The target is a conserved protein of the UPF0345 family from Gammaproteobacteria. Its site is a surface of β-strands and adjoining loops, bearing polar, acidic and aromatic side chains.

Target sequence: MKSIGFSSSSTGRASVGVMVEGEYTFSTAEPEEMTVISGALNVLLPDATDWQVYEAGSVFNVPGHSEFHLQVAEPTSYLCRYL

Starting antibody Fv: VH: EVQLVQSGAEVKKPGASVKVSCKASGYTFTKHSMHWVRQAPGQGLEWIGGIYPRTGYTIYRRKFQGRVTMTADTSTSTVYMELSSLRSEDTAVYYCARHNSTGLDYWGQGTLVTVSS VL: DVQVTQSPSSLSASVGDRVTITCRSSQSHFGPRLGDFLSWYLHKPGKAPQLLIYEASKRASGVPDRFSGSGSGTDFTLTISSLQPEDFATYYCMQSDIFPITFGQGTKVEIK

Co-folded model of the target and the binder:
């Protein structure tokens, strides 16, 4: 996977990137807003009991000081805002 | 106060399996992942894998995939790590450690596993 | 996988010395956020590792103020401002931004 961090007036602190097929686990410090740009993410959030698929155009939030898990079946691009 | 108490030392022969326990207290067990780290003699710290007790979701370092199994028992607040097909290079001190999302803040006392023929 | 590399691998120092250990990340897969997940540990033989610094620069509870962490991007530093007898140990940096969790190879601080 590859990502680029940046800051702008419209996003605040953010990153944009691409994940290839695979399984991923990420930690959070601040709360995060994830936007799926292309592809899809199958996500297990820290407070969830089941996996949820988020397709392009979808937005989901991750609590700070947590961990979340992803399953990626095809190359998927995203925008992450740090809140 | 957070405490992680591990099971006692084990001596095993090559090809056997070992199961190490880590009993947690002093915090909400299901709110934190638990990780296993080992140190072989003369070597650095090596992450083995982790488990999320609320869901049972596990992540293993690739080199241990297929030989390690981690489980959690929420009724006893205990995590287990089982390592199979033991080799002499698996001789190490095995630690459980709680992850607070930005660091491993509390550690068990360590469990020495010795693999010798 | 994100690799973290420590420098030096070992050093000899006297009580009262300032000691500096560096940790360099191979890259951050989520841009400049690696610092939020960069931590430092002290490890002595026969004892469990001890968290010293988390989030690159925050001291863990009970850690003396002679220990400080700094850094951003891919370069991070642990500083011991005045080395004490109990500080002779092996030090590890760790990243937990992107799994698998990875440790530096360690820096052994020995008495001169």
């Amino acid at each position: 996977m590859k990502s680029i961090g940046f800051s702008s007036s419209s996003t605040g602190r953010a990153s944009v990137g691409v994940m290839v097929e695979g399984e991923y686990t990420f930690s959070t410090a601040e709360p995060e807003e994830m936007t799926v740009i292309s592809g899809a993410l199958n996500v297990l959030l820290p407070d969830a009991t089941d996996w949820q698929v988020y397709e392009a155009g979808s937005v989901f939030n991750v609590p700070g000081h947590s961990e979340f898990h992803l399953q990626v079946a095809e190359p998927t691009s995203y925008l992450c805002r740090y809140l | 106060e957070v405490q992680l108490v591990q099971s006692g030392a084990e001596v095993k022969k090559p090809g056997a399996s070992v199961k190490v326990s880590c009993k947690a207290s002093g915090y909400t067990f299901t709110k934190h992942s638990m990780h296993w780290v080992r140190q072989a003699p003369g070597q650095g710290l090596e992450w083995i894998g982790g488990i999320y007790p609320r869901t049972g979701y596990t992540i293993y370092r690739r080199k241990f995939q297929g030989r390690v199994t981690m489980t959690a028992d929420t009724s006893t607040s205990t995590v287990y790590m089982e390592l199979s097909s033991l080799r002499s290079e698996d001789t190490a001190v095995y630690y459980c450690a709680r992850h607070n999302s930005t660091g491993l803040d509390y550690w068990g006392q360590g469990t020495l596993v010795t693999v010798s023929s | 996988d994100v690799q973290v590399t420590q420098s030096p691998s070992s050093l000899s120092a006297s009580v009262g010395d300032r000691v500096t250990i560096t940790c360099r990340s191979s890259q951050s897969h989520f841009g400049p956020r690696l610092g939020d997940f960069l931590s430092w540990y002290l490890h002595k033989p026969g004892k469990a590792p001890q968290l010293l610094i988390y989030e690159a620069s925050k001291r863990a509870s009970g850690v003396p103020d002679r220990f400080s962490g700094s850094g951003s991007g891919t370069d991070f530093t642990l500083t011991i401002s005045s080395l004490q007898p109990e500080d002779f140990a092996t030090y590890y940096c760790m990243q937990s931004d992107i799994f698998p969790i990875t440790f530096g190879q360690g820096t052994k601080v020995e008495i001169k």

Binder residues carry HC (heavy chain) or LC (light chain), and residues without a chain label are the target's. Numbering is sequential along each chain. All structures and changes in binding described here are predictions, not measurements. Each round mutates the template, the best design so far, and is compared with it.

Round 1 pairs HC Y52W with LC Q27H. The CDR-H2 tyrosine hydrogen-bonds to E67 and lies against E67 and H69, while the CDR-L1 glutamine has no lasting target contact. Predicted affinity increases sharply, and both mutations enter the template. The tryptophan keeps those contacts and also reaches T25, whereas the histidine stays off the target. A larger ring that still donates a hydrogen bond is the likelier cause, though it is not tested alone.

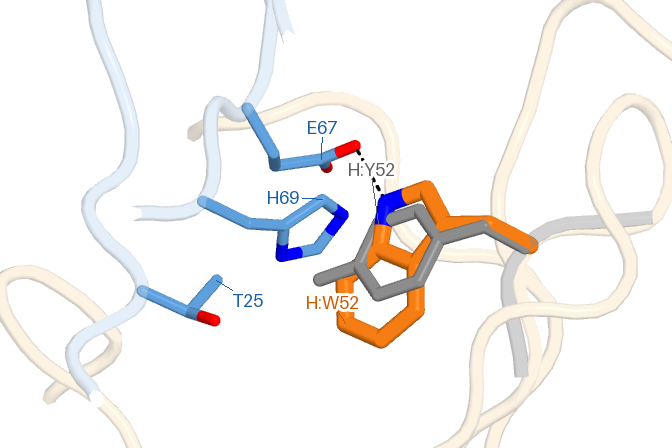
HC Y52W beside T25, E67 and H69, with the old side chain gray, the new one orange and target residues blue. Dashes in these pictures mark polar contacts in a single prediction; the text follows the consensus of the predictions, so the two can differ.

Round 2 tries HC R54W and LC D36Y. The CDR-H2 arginine rests on D47 and hydrogen-bonds to its backbone; the CDR-L1 aspartate touches A29. The variant scores below the template and is dropped. The tryptophan sits on T49 instead, and the tyrosine covers A29 and E30. The added aromatic surface may not repay the loss of a positive hydrogen-bond donor beside an acidic loop residue.

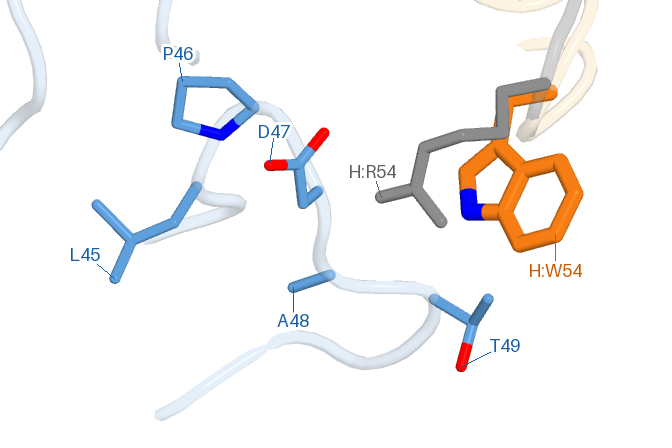
HC R54W and the target segment from L45 to T49.

Round 3 combines the reversion HC W52Y with LC F99R. The tryptophan spans T25, E67 and H69, and the CDR-L3 phenylalanine lies on T25, pairing with it backbone to backbone. The modelled interface deteriorates badly. The tyrosine only grazes H69, although the arginine keeps the T25 contacts and adds a hydrogen bond to S27 and a salt bridge to E67. These polar gains apparently cannot replace aromatic packing.

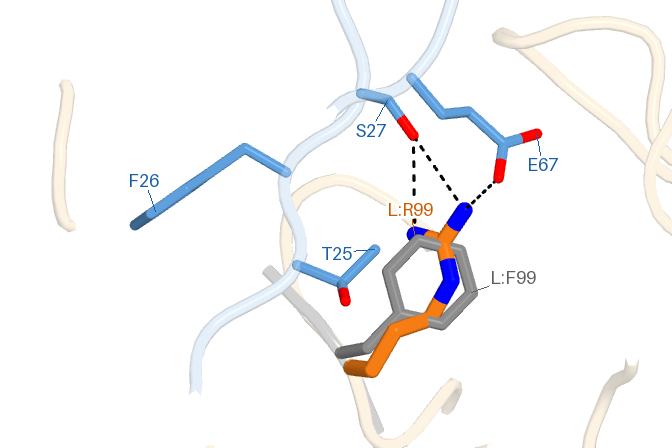
LC F99R with T25, F26, S27 and E67.

Round 4 makes LC R33H in CDR-L1, where the arginine forms a salt bridge with E32, hydrogen-bonds to the S27 backbone and leans on Y82. Predicted affinity is essentially unchanged, and the template stays. Histidine retains only the Y82 contact, suggesting that the arginine's polar bonds bring little net benefit.

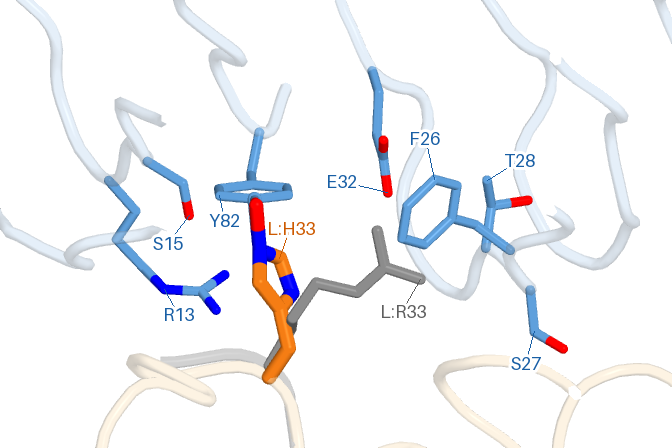
LC R33H among R13, S27, E32 and Y82.

Round 5 introduces LC H29L in CDR-L1 and LC S96T in CDR-L3. The original residues hydrogen-bond through their backbones to S3 and S27, respectively. The pair is predicted to weaken binding. Both bonds survive, and HC S101 gains a backbone bond to S27, so the contacts do not explain the decline.

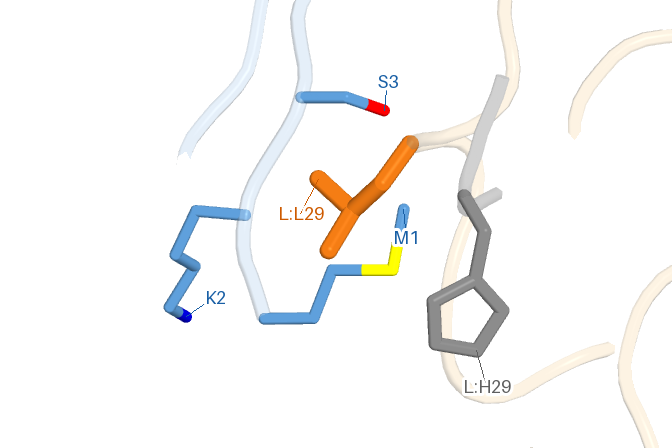
LC H29L next to M1, K2 and S3.

In round 6, LC F37Q replaces a CDR-L1 ring lying across S27, T28 and A29, and LC I98H replaces a CDR-L3 side chain touching F26. The variant ranks far worse. It cannot be placed reliably on the target, so its contacts are unknown. Making two hydrophobic contact residues more polar plausibly undermines packing along this strand.

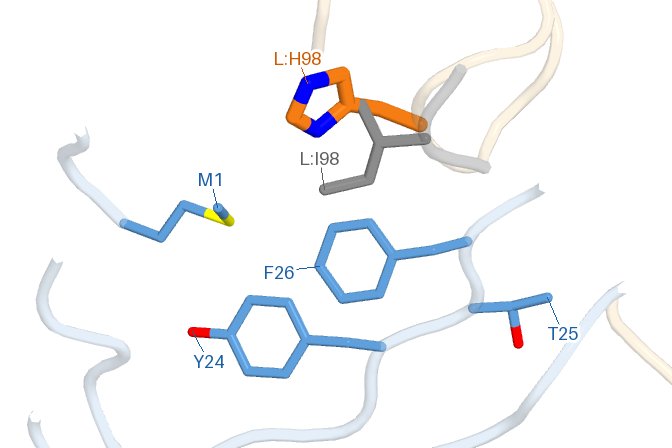
LC I98H laid onto the template's pose, near Y24, T25 and F26.

Round 7 tests LC G31N with LC F99T. The CDR-L1 glycine brushes G5, and the phenylalanine holds T25 through both backbone and side chain. Predicted affinity decreases steeply, and again no dependable binding arrangement emerges. Threonine may be too small to stand in for the ring, or the loop may need glycine's flexibility.

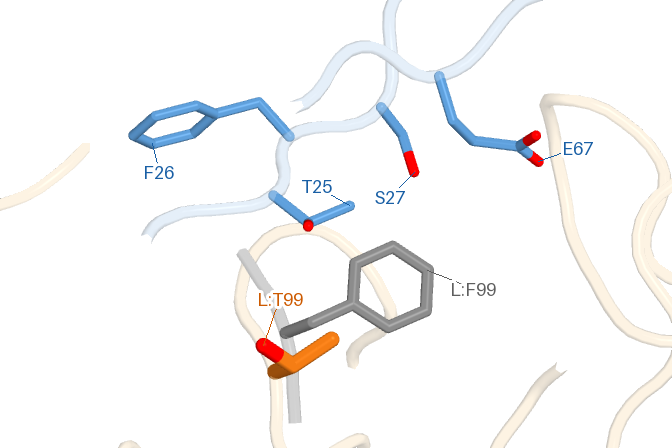
LC F99T superimposed on the template's pose, with T25, F26, S27 and E67.

Round 8 changes two CDR-L3 residues through LC S96K and LC I98L. The serine's backbone bonds to S27, and the isoleucine meets F26. This design scores far below the template. The binder shifts: the lysine finds no stable partner, and the leucine moves to G22 and Y24. Despite new contacts with K2, S3 and D47, E67 loses its bond to HC S33 and its packing against HC W52. The altered loop probably no longer fits its original seat.

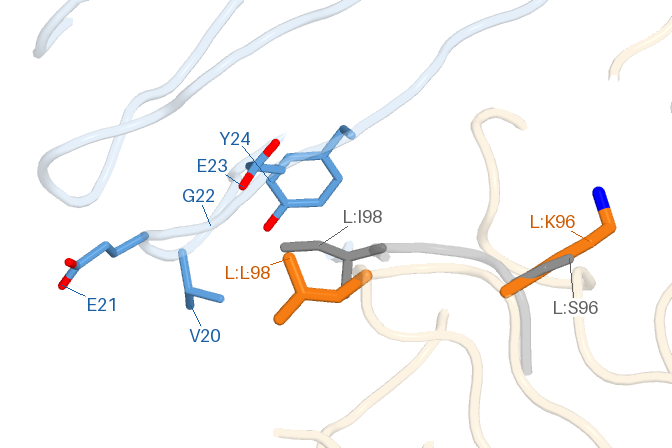
LC I98L and LC S96K near target residues V20 to Y24, with the old binder laid onto the new pose.

Round 9 adds a hydroxyl, through LC F37Y, to the ring covering S27, T28 and A29. The mutation is predicted to weaken binding. Tyrosine keeps the packing and hydrogen-bonds to the S27 and A29 backbones, and CDR-H3 gains contacts too. These gains do not account for the result, though stripping water from the hydroxyl may cost more than its bonds return.

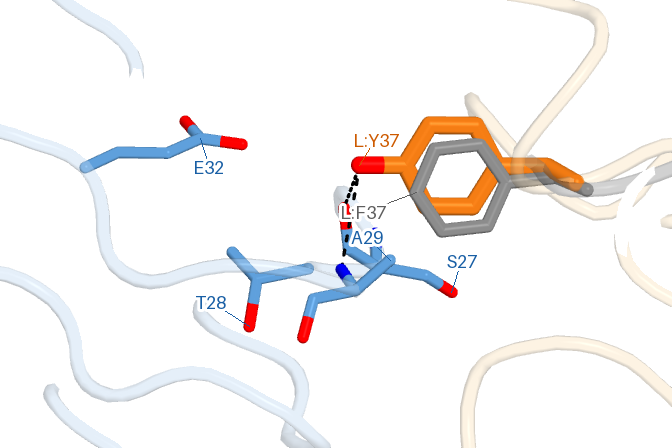
LC F37Y against S27, T28, A29 and E32.

Round 10 examines HC Y57L, at a CDR-H2 residue resting against the target's W51 and H69. The modelled interface deteriorates. Leucine reaches the same partners, but a flat ring presumably suits these aromatic neighbours better than a branched chain does.

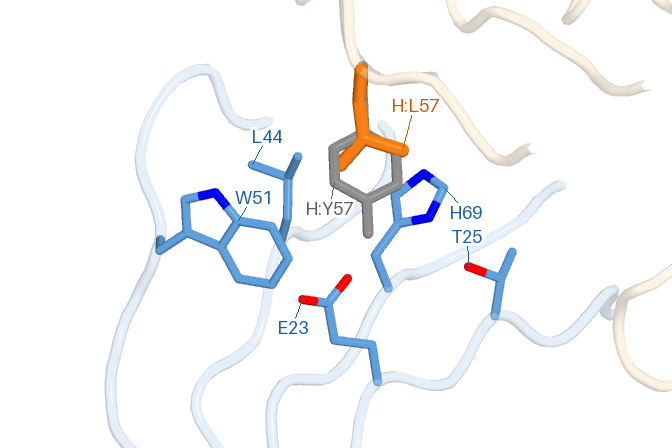
HC Y57L with the target's E23, L44, W51 and H69.

Round 11 couples HC W52R, at the ring over T25, E67 and H69, with LC H29F, where the backbone bonds to S3. The combination ranks much worse. The arginine turns to D47 and S66, the phenylalanine only skims S3, and nearby HC contacts rearrange. Leaving the tryptophan's patch uncovered likely outweighs the new salt bridges to D47, though the lost S3 bond may contribute.

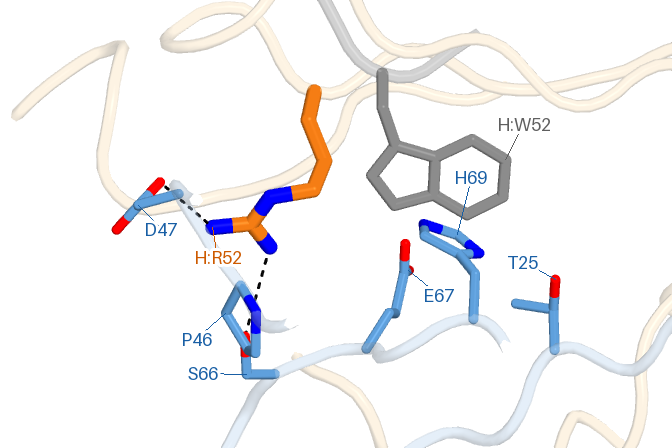
HC W52R amid T25, D47, S66, E67 and H69.

Round 12 uses HC S101G to remove a CDR-H3 side chain that sits against H65 and S66. Predicted affinity increases, and the mutation is carried forward. Glycine itself makes only glancing contacts, but HC H99 now presses on E67, HC T102 meets A29, and LC D36 forms a salt bridge with R13. HC R54 loses its bond to the D47 backbone. The smaller, more flexible residue seems to let its neighbours settle closer.

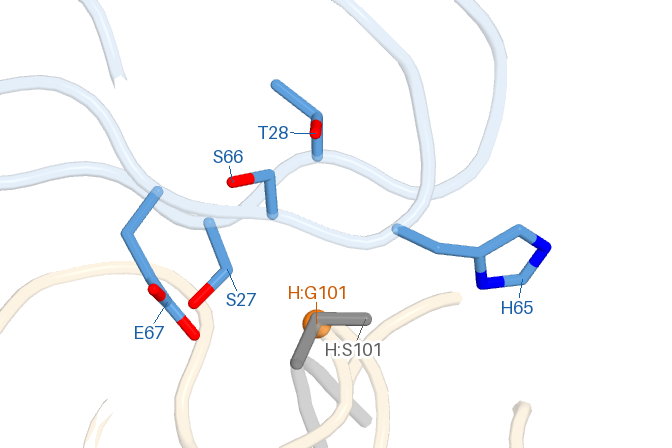
HC S101G near S27, T28, H65, S66 and E67.

Round 13 applies HC W52F and LC F99M. Both original rings contact T25 and E67, and the tryptophan also touches H69. The variant scores below the template. The new phenylalanine lacks the T25 contact and the E67 hydrogen bond, while methionine holds T25 but gives up E67. Hydrophobic character alone appears insufficient for this pair.

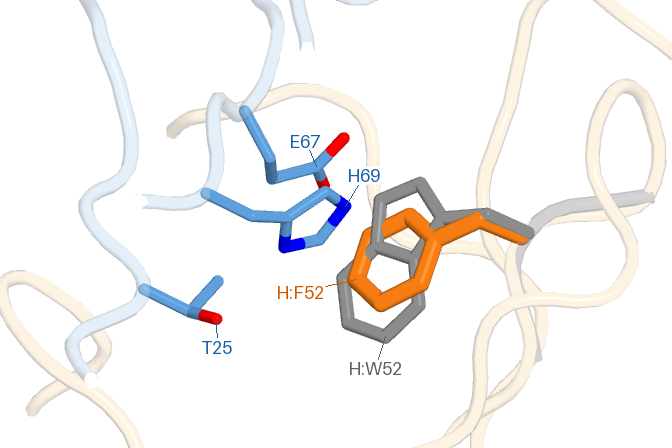
HC W52F facing T25, E67 and H69.

Round 14 joins HC T55S to LC D97Y. The CDR-H2 threonine touches L44 and T49, and the CDR-L3 aspartate pairs backbones with S27. Together the mutations are predicted to strengthen binding, and both enter the template. Serine retains L44, and tyrosine keeps the backbone bond while adding packing on F26. Elsewhere, HC G101 bonds to E67 and LC P32 meets Y82, but HC R54 loses a bond to P46, and LC R33 leaves S27 and E32 to lie near the like-charged R13. Covering F26 may drive the gain, although neither mutation is isolated.

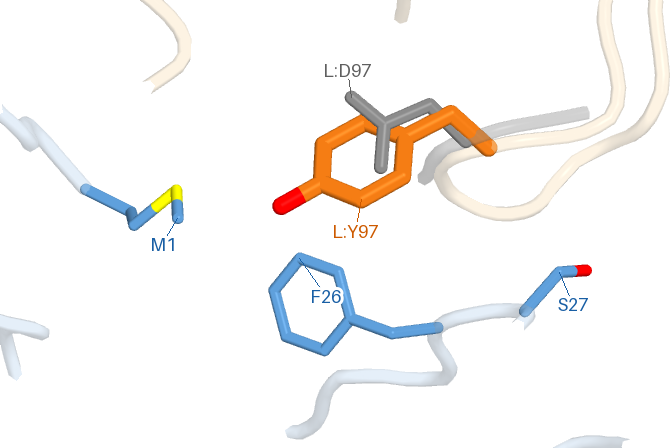
LC D97Y alongside M1, F26 and S27.

Round 15 places LC E55P in CDR-L2, where the glutamate just reaches H65. Predicted affinity decreases, so the template is kept. Proline makes no persistent target contact. So faint a lost contact explains little, and the rigid residue may instead distort the loop.

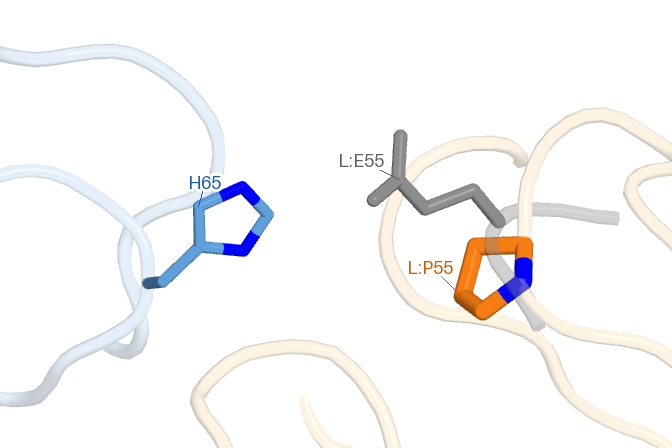
LC E55P and the target's H65.

The best design overall is the round 14 template, which carries HC Y52W, HC T55S, HC S101G, LC Q27H and LC D97Y. It ranks far better than the start, and its interface is modelled with confidence.

Its sequence: VH: EVQLVQSGAEVKKPGASVKVSCKASGYTFTKHSMHWVRQAPGQGLEWIGGIWPRSGYTIYRRKFQGRVTMTADTSTSTVYMELSSLRSEDTAVYYCARHNGTGLDYWGQGTLVTVSS VL: DVQVTQSPSSLSASVGDRVTITCRSSHSHFGPRLGDFLSWYLHKPGKAPQLLIYEASKRASGVPDRFSGSGSGTDFTLTISSLQPEDFATYYCMQSYIFPITFGQGTKVEIK

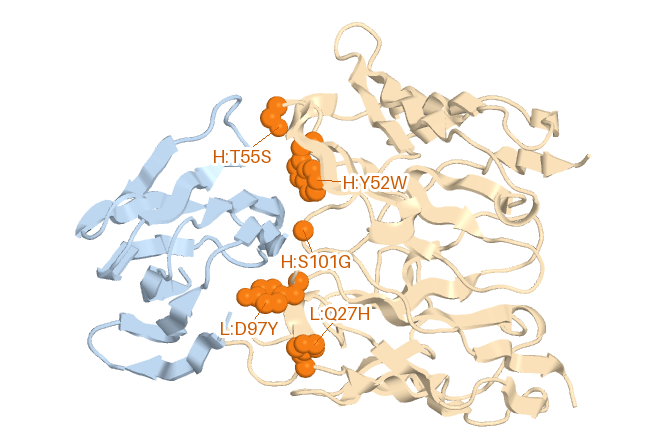
The whole complex, with the target pale blue, the binder pale orange and side chains that differ from the start as orange spheres.

The predictions favor a binder that covers T25, E67 and H69 with aromatic side chains and pairs its CDR-L3 backbone with T25 and S27. The preferred designs have tryptophan at HC 52 and phenylalanine at LC 99, though both positions are only ever varied alongside others. HC S33 and HC H99 supply further hydrogen bonds to E67. Single mutations support tyrosine over leucine at HC 57, phenylalanine over tyrosine at LC 37, and glycine over serine at HC 101. Paired mutations point to tyrosine at LC 97 and isoleucine at LC 98 against F26, with small serines at LC 96 and HC 55.

The predictions disfavor charged or smaller replacements for the central rings, added bulk at LC 96 and proline at LC 55. Extra hydrogen bonds and salt bridges are a poor guide on this surface, where modelled affinity seems to depend more on well-fitted packing.